Biochemist: Which surface does this nanobody cover on its target, the N-terminal domain-containing NifU protein of the NIF FeS cluster assembly system from unclassified Candidatus Dependentiae?

The target sequence is MVHDELLEHFKYPCNKKEIQNPDFAANSENPSCGDKISIQGIISGDKIVEIGFGGSGCVISQSTASILTEYCKNKTIDELLNINKDNILSLIKLDLGPNRLKCALLCLQVLHEALINFSNKKNK

The starting nanobody, numbered sequentially, is EVQLVESGGGLVQTGDSLRLSCAASGSISGIFLMAWFRQAPGKQRELVARVFSPGVIDYADFAKVRFTISRDTAKQTVYLQMSSLRPEDTAVYYCAVSYRGKRYWGQGTQVTVSS

In silico complex, binder last:
Amino acid sequence: MVHDELLEHFKYPCNKKEIQNPDFAANSENPSCGDKISIQGIISGDKIVEIGFGGSGCVISQSTASILTEYCKNKTIDELLNINKDNILSLIKLDLGPNRLKCALLCLQVLHEALINFSNKKNK
Amino acid sequence: EVQLVESGGGLVQTGDSLRLSCAASGSISGIFLMAWFRQAPGKQRELVARVFSPGVIDYADFAKVRFTISRDTAKQTVYLQMSSLRPEDTAVYYCAVSYRGKRYWGQGTQVTVSS
Repeated sequence: MVHDELLEHFKYPCNKKEIQNPDFAANSENPSCGDKISIQGIISGDKIVEIGFGGSGCVISQSTASILTEYCKNKTIDELLNINKDNILSLIKLDLGPNRLKCALLCLQVLHEALINFSNKKNK
Repeated sequence: EVQLVESGGGLVQTGDSLRLSCAASGSISGIFLMAWFRQAPGKQRELVARVFSPGVIDYADFAKVRFTISRDTAKQTVYLQMSSLRPEDTAVYYCAVSYRGKRYWGQGTQVTVSS
């Protein structure tokens, strides 16, 4: 059963919005279920100061993106690149089978892609 | 709409402890995030500690050892227990909550730590 708090994030998402002139951005989809996630944001110094997500999909994918993007605020790039599966599962407090786990981890994949791309550009 | 009432600030001496509290009022249920921020004179507002609804707690590095955040979900109240206070902890401390996609801020409570 879906946790009531995840349903709240689905109905009233944090940070579901476009970011103008983002420093980082990426998008992806889960081919198994058609979930789509985009993430974009603004970095000041080494910290995330603005972030937004978009897309469509199931309660788990959208709610996890809402929770994750709120968690990202005030974090450094390095801290966010060290987020793993267990960290996501702790934030949403669910044990998931493999297919639903892919839904929950899609936003993390997109976040990591966006931050890796940003870091590569800055280091050139 | 969420209203936040902060209390517990004041003037204390170096080494003292102080407990801040912040109650969220209004017809609300399911506050996702409760947090404390602080702003010293001439500095930007900075995160002190935050607690997410599932119980995940996140501290700023300077707060990890000396400060403890906790929440009472039934009262929709967040606390900041500050110990071993130092003059550099002098700041206005702000309560913040995230509820239904919006962030709400309290008016702030002054904490002043003297020698």

Structural biologist: It covers helical residues, including the target's Glu5, Glu8, His9, Ile67, Glu70, Tyr71 and Leu91, and loop residues such as Tyr12, Cys14, Lys73, Lys75 and Lys93. However plausible, every structure and outcome here is computed, not measured.

Biochemist: The starting nanobody is our incumbent, and every substitution is in the binder. True or false: Arg100Gln+Arg103Asn strengthens predicted binding.

Structural biologist: False; it is predicted to get far weaker. These CDR3 arginines form salt bridges with target Glu8 and Glu70, respectively. Neutral amides cannot replace that charge pairing, and the candidate has no reliable pose.

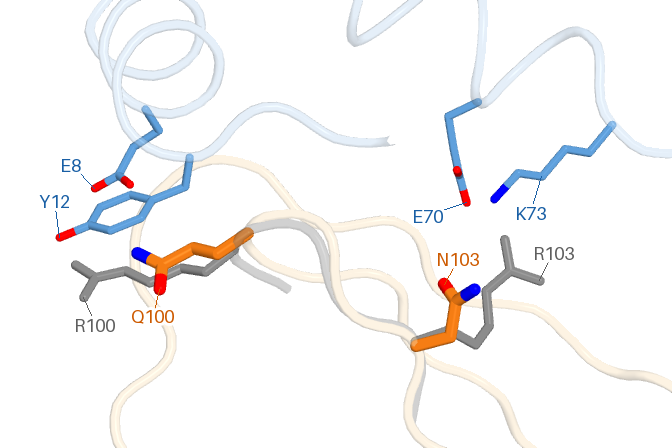
Arg100Gln+Arg103Asn overlaid on the incumbent's pose near Glu8, Tyr12, Glu70 and Lys73, with old side chains gray, new ones orange and target residues blue. In every panel, a dashed line is a polar contact in that particular model; the text goes by what most predictions agree on, which may be fewer bonds.

Biochemist: Would Phe52Val be expected to bind less well than the incumbent?

Structural biologist: Yes, much weaker binding is predicted. Phe52 in CDR2 rests against target Tyr71. Valine probably cannot reach as far, and no convincing complex emerges.

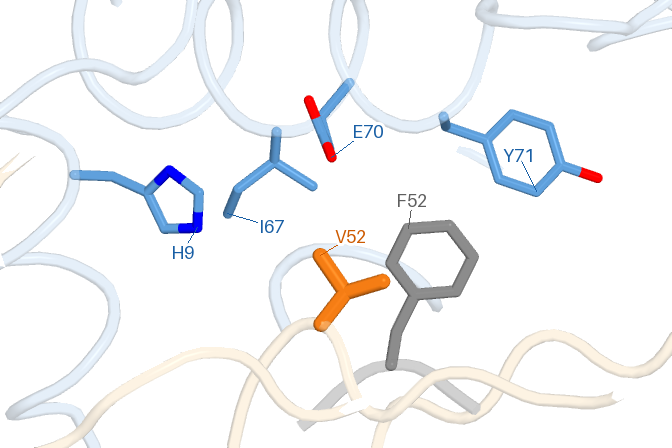
Phe52Val near target Glu70 and Tyr71.

Biochemist: Suppose Phe52Pro+Val56Ile were present. Would the nanobody be predicted to become a poorer binder?

Structural biologist: Yes, a far poorer one in the model, with uncertain placement. Proline removes the ring facing target Tyr71, while isoleucine enlarges the side chain against target Leu91. Losing the ring may suffice, as with valine.

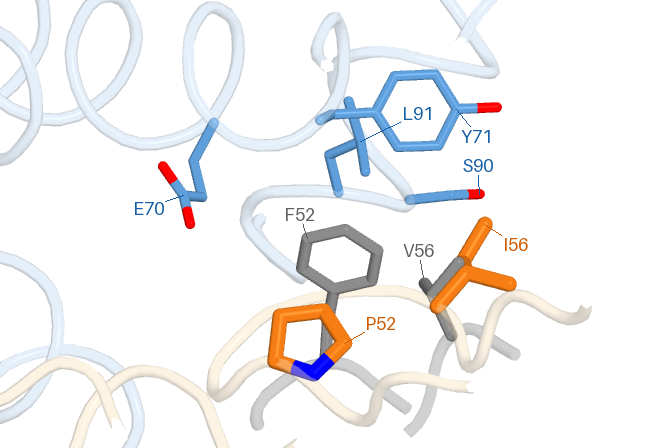
Phe52Pro+Val56Ile near target Tyr71 and Leu91.

Biochemist: Does Leu33His+Arg100Tyr hurt predicted binding?

Structural biologist: Yes, severely, by prediction, leaving no dependable pose. Leu33 in CDR1 touches target Glu70, and Arg100 meets target Glu8 and Tyr12. Tyrosine might preserve the packing, but cannot supply the salt bridge.

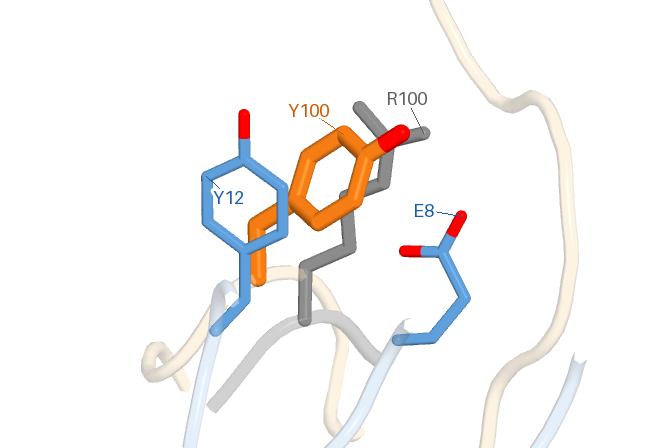
Arg100Tyr near target Glu8 and Tyr12.

Biochemist: True or false: Arg100His+Gly101Pro improves modelled binding.

Structural biologist: False; it falls sharply, and the docking is unresolved. Mostly neutral histidine is a poor substitute opposite target Glu8, and proline may distort the loop where Gly101 skims target Tyr12, Pro13 and Cys14.

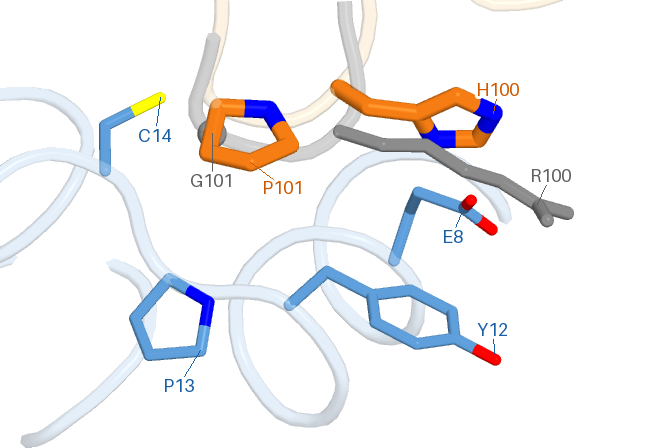
Arg100His+Gly101Pro near target Glu8, Tyr12, Pro13 and Cys14.

Biochemist: Would weaker binding be expected from Phe52Leu+Arg103Ser?

Structural biologist: Yes, far weaker binding is predicted, without a trustworthy pose. The ring against target Tyr71 and the charge opposite target Glu70 disappear together, so either could be responsible.

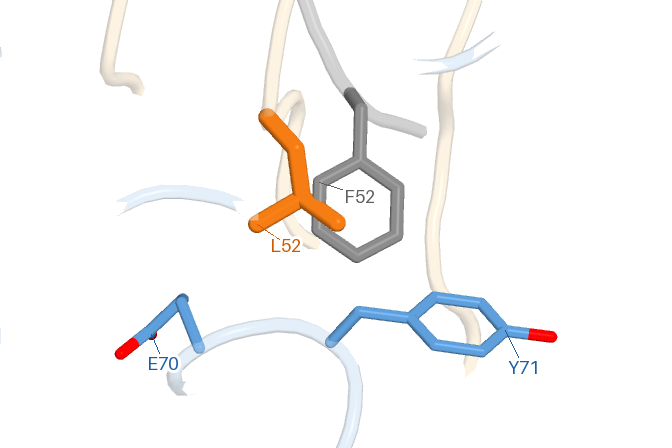
Phe52Leu near target Glu70 and Tyr71.

Biochemist: Suppose the candidate carries Pro54His. Is it modelled as a poorer binder?

Structural biologist: Yes, the prediction is much poorer, with no settled placement. Pro54 in CDR2 lies against target Lys93, where a bulkier histidine may not fit.

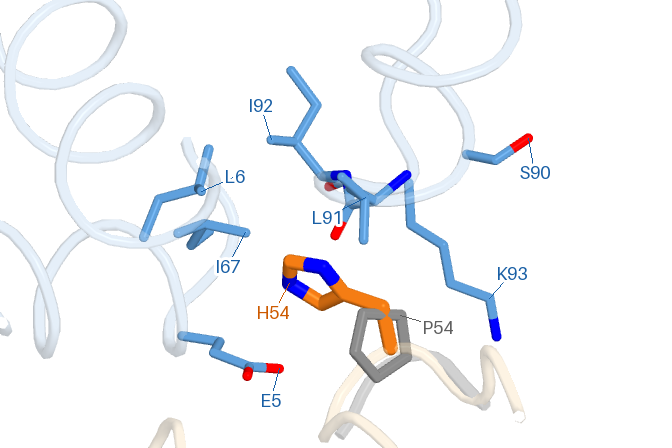
Pro54His overlaid on the incumbent's pose near target Leu91 and Lys93.

Biochemist: Does Gly30His+Ser53His hurt computed binding?

Structural biologist: No, it is predicted to help, and becomes the incumbent. Gly30 in CDR1 has no persistent contact, whereas His30 brushes target Asp4 and Glu8. His53 keeps serine's hydrogen bond to target Glu5 and adds packing against it. Polar rings plausibly suit this acidic helix, though neither substitution is isolated.

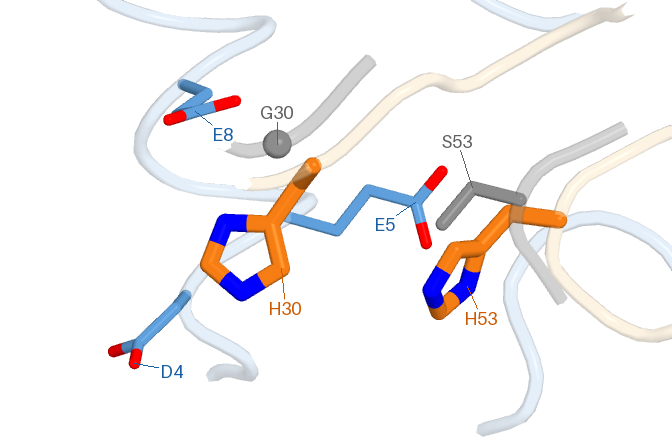
Gly30His+Ser53His near target Asp4, Glu5 and Glu8.

Biochemist: True or false: Asp58Gln+Gly101Arg strengthens predicted binding.

Structural biologist: False; it is computed to weaken greatly, and no pose is credible. Glutamine cannot reproduce Asp58's salt bridge to target Lys75. Arginine may also disturb the backbone hydrogen bond that Gly101 makes to target Tyr12 in this incumbent.

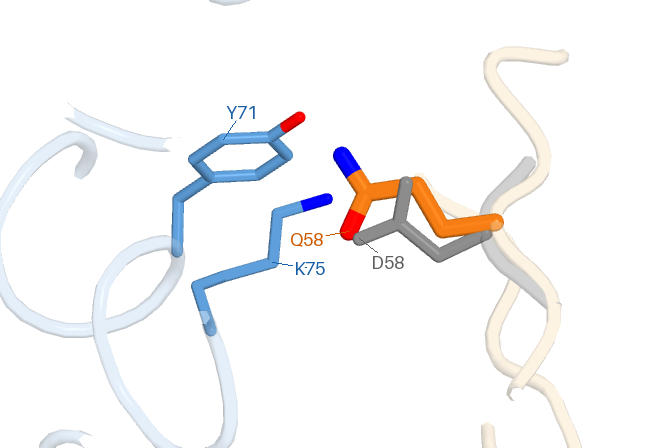
Asp58Gln overlaid on the incumbent's pose near target Tyr71 and Lys75.

Biochemist: Would Leu33Lys+Gly101Ser be predicted to bind less well?

Structural biologist: Yes, much less well in the model, despite attractive contacts. Lys33 turns a light touch on target Glu70 into a salt bridge, and Ser101 hydrogen-bonds to the backbone of target Tyr12 and Pro13. Binder Ser98 loses its hydrogen bond to Glu70, but that hardly explains so large a drop.

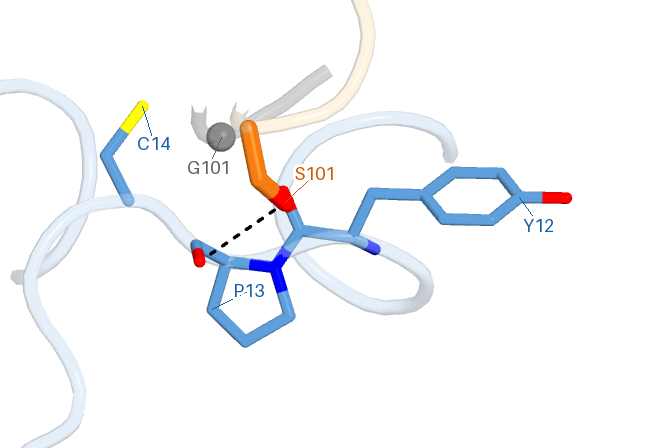
Gly101Ser near target Tyr12, Pro13 and Cys14.

Biochemist: Suppose Ser98Thr were present. Would modelled binding be poorer?

Structural biologist: No, it is predicted to be better, and we carry it forward. This CDR3 position keeps its hydrogen bond to target Glu70, while binder Leu33 settles against that glutamate. The added methyl may snug up the fit.

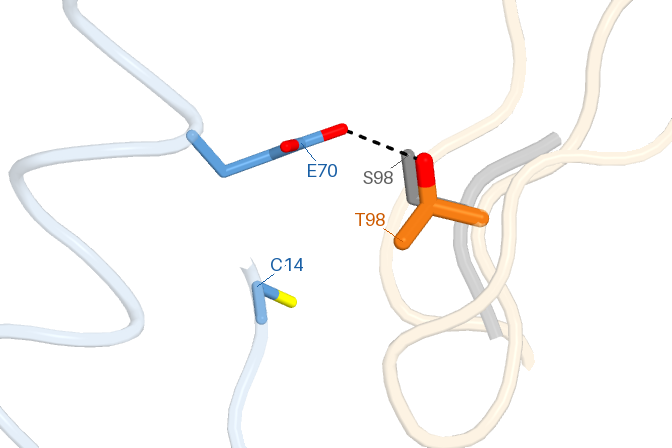
Ser98Thr near target Cys14 and Glu70.

Biochemist: Does Phe52Leu+Gly101Asn hurt predicted binding?

Structural biologist: Yes, the computed loss is large. Leucine only grazes target Tyr71, where phenylalanine sits firmly, although binder Arg50 gains contact there. Asn101, like glycine, merely skims the target's Tyr12 loop, offering no evident compensation.

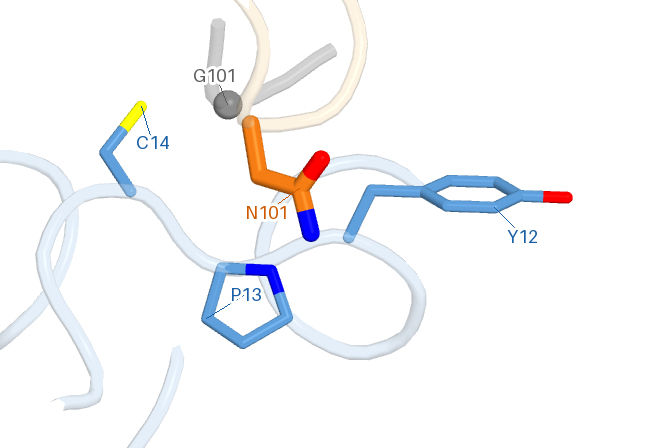
Gly101Asn near target Tyr12, Pro13 and Cys14.

Biochemist: True or false: Arg50Gln+Arg100Ala improves predicted binding.

Structural biologist: False; it is expected to get weaker. Arg50 in CDR2 hydrogen-bonds to the backbone of target Tyr71 and Lys73, whereas the shorter glutamine just brushes target Lys75. Ala100 retains contact with target Tyr12 but gives up the Glu8 salt bridge.

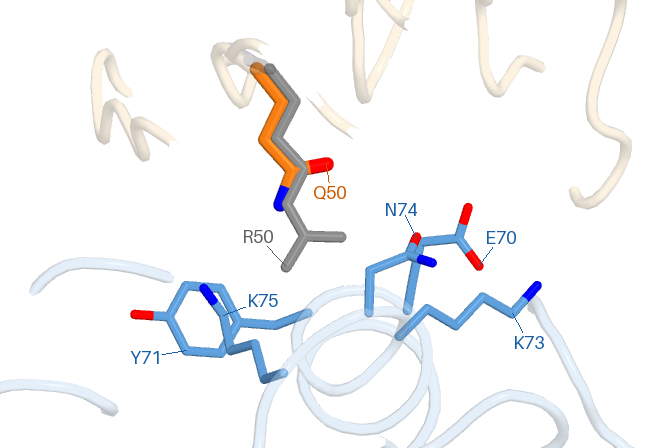
Arg50Gln near target Tyr71, Lys73 and Lys75.

Biochemist: Would Phe32His+His53Asn be expected to bind less well than the incumbent?

Structural biologist: Yes, weaker binding is predicted. Phe32 in CDR1 spans target His9, Ile67 and Glu70; histidine keeps only His9. Asn53 still lies against target Glu5, so the lost hydrophobic coverage is the likelier cause, despite small gains elsewhere.

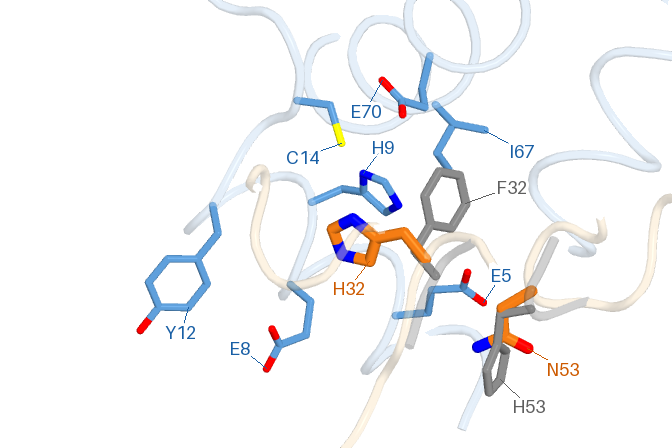
Phe32His+His53Asn near target Glu5, His9, Ile67 and Glu70.

Biochemist: Suppose we have Thr98Leu. Is that predicted to be a poorer binder?

Structural biologist: No, it is modelled as about equally good, so threonine stays. Leucine trades the hydrogen bond to target Glu70 for packing against Cys14 and Glu70, while binder framework residue Leu47 loses touch with target Asn74. The changes apparently balance.

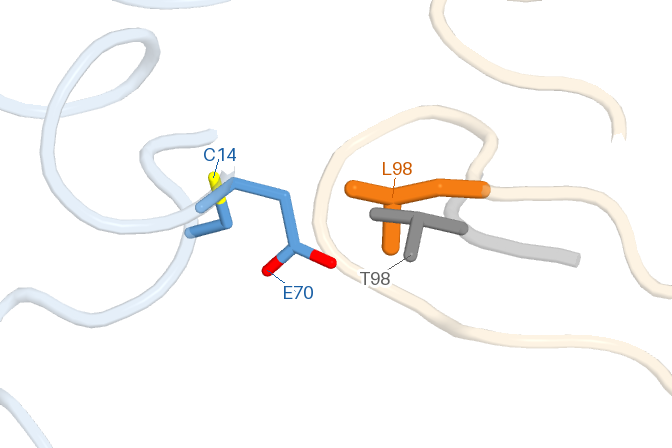
Thr98Leu near target Cys14 and Glu70.

Biochemist: Does His53Asn+Gly101Glu hurt computed binding?

Structural biologist: Yes, the predictions suggest it hurts greatly. Asn53 keeps contact with target Glu5 and adds a hydrogen bond, and Glu101 presses more closely than glycine on target Tyr12. However, binder Thr98 loses its hydrogen bond to Glu70, and extra negative charge may be unwelcome near this acidic surface.

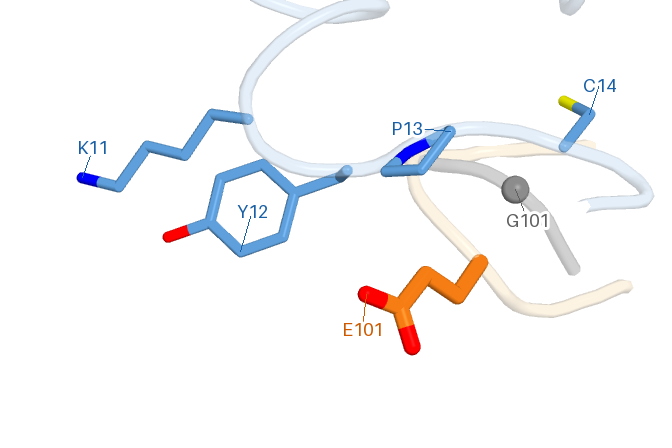
Gly101Glu near target Tyr12, Pro13 and Cys14.

Biochemist: True or false: Pro54Leu+Gly101Asp strengthens modelled binding.

Structural biologist: False; it drops steeply, and the pose becomes uncertain. Leucine brings bulk beside target Lys93, and aspartate brings charge where glycine skims the target's Tyr12 loop. Either could be disruptive.

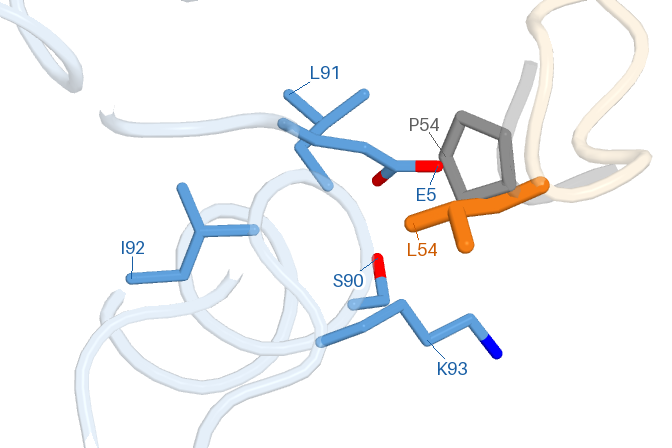
Pro54Leu overlaid on the incumbent's pose near target Leu91 and Lys93.

Biochemist: Would weaker binding be expected from Pro54Ser+Thr98Lys?

Structural biologist: No, better binding is predicted, making this the incumbent. Ser54 keeps proline's contact with target Lys93 and adds Leu91. Lys98 replaces the hydrogen bond to target Glu70 with a salt bridge and lies along Cys14, apparently tolerating the like charge of target Lys73. Binder Arg50 also gains a hydrogen bond to Glu70's backbone and contact with Tyr71. The credit belongs to the pair.

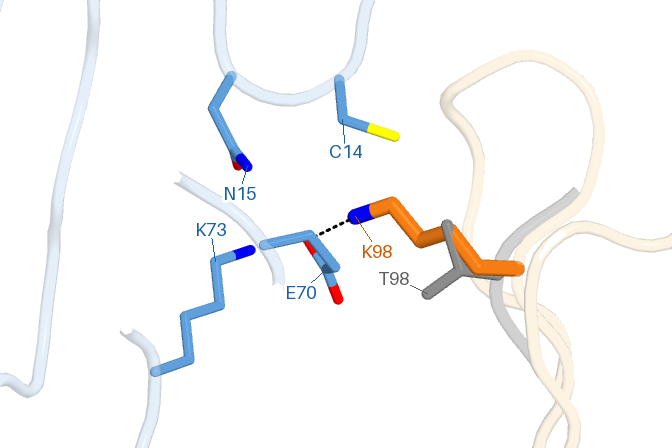
Thr98Lys near target Cys14, Glu70 and Lys73.

Biochemist: Which design is best overall?

Structural biologist: That one, carrying Gly30His+Ser53His+Pro54Ser+Ser98Lys relative to the start. Its predicted binding is far better than the original's, with a confidently modelled interface.

Its sequence is EVQLVESGGGLVQTGDSLRLSCAASGSISHIFLMAWFRQAPGKQRELVARVFHSGVIDYADFAKVRFTISRDTAKQTVYLQMSSLRPEDTAVYYCAVKYRGKRYWGQGTQVTVSS

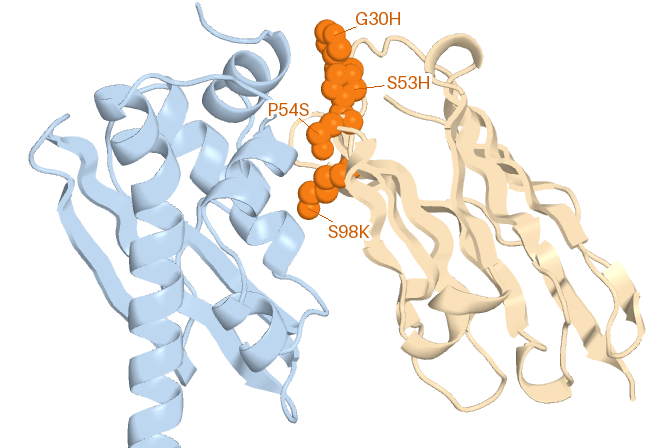
The final complex, with the target pale blue, the binder pale orange and side chains that differ from the start as orange spheres.

Biochemist: So what does this target want from a binder?

Structural biologist: The predictions favor aromatic packing surrounded by complementary charges. Binder Phe52 meets target Tyr71, and Phe32 covers target His9 and Ile67, supported by binder Leu33 and Val56. Binder Arg100 pairs with target Glu8, Lys98 and Arg103 with Glu70, and Asp58 with Lys75, while Arg50 grips the target backbone.

They also favor histidines at binder positions 30 and 53 facing the acidic helix, and a small residue at 54. Position 98 is accommodating, accepting a hydroxyl, a hydrophobic chain or a positive charge.

They disfavor shrinking the phenylalanines, neutralizing the salt bridges, adding bulk at 54 and replacing Gly101. Only Phe52Val and Pro54His isolate such losses; the other warnings rest on paired substitutions and are less certain.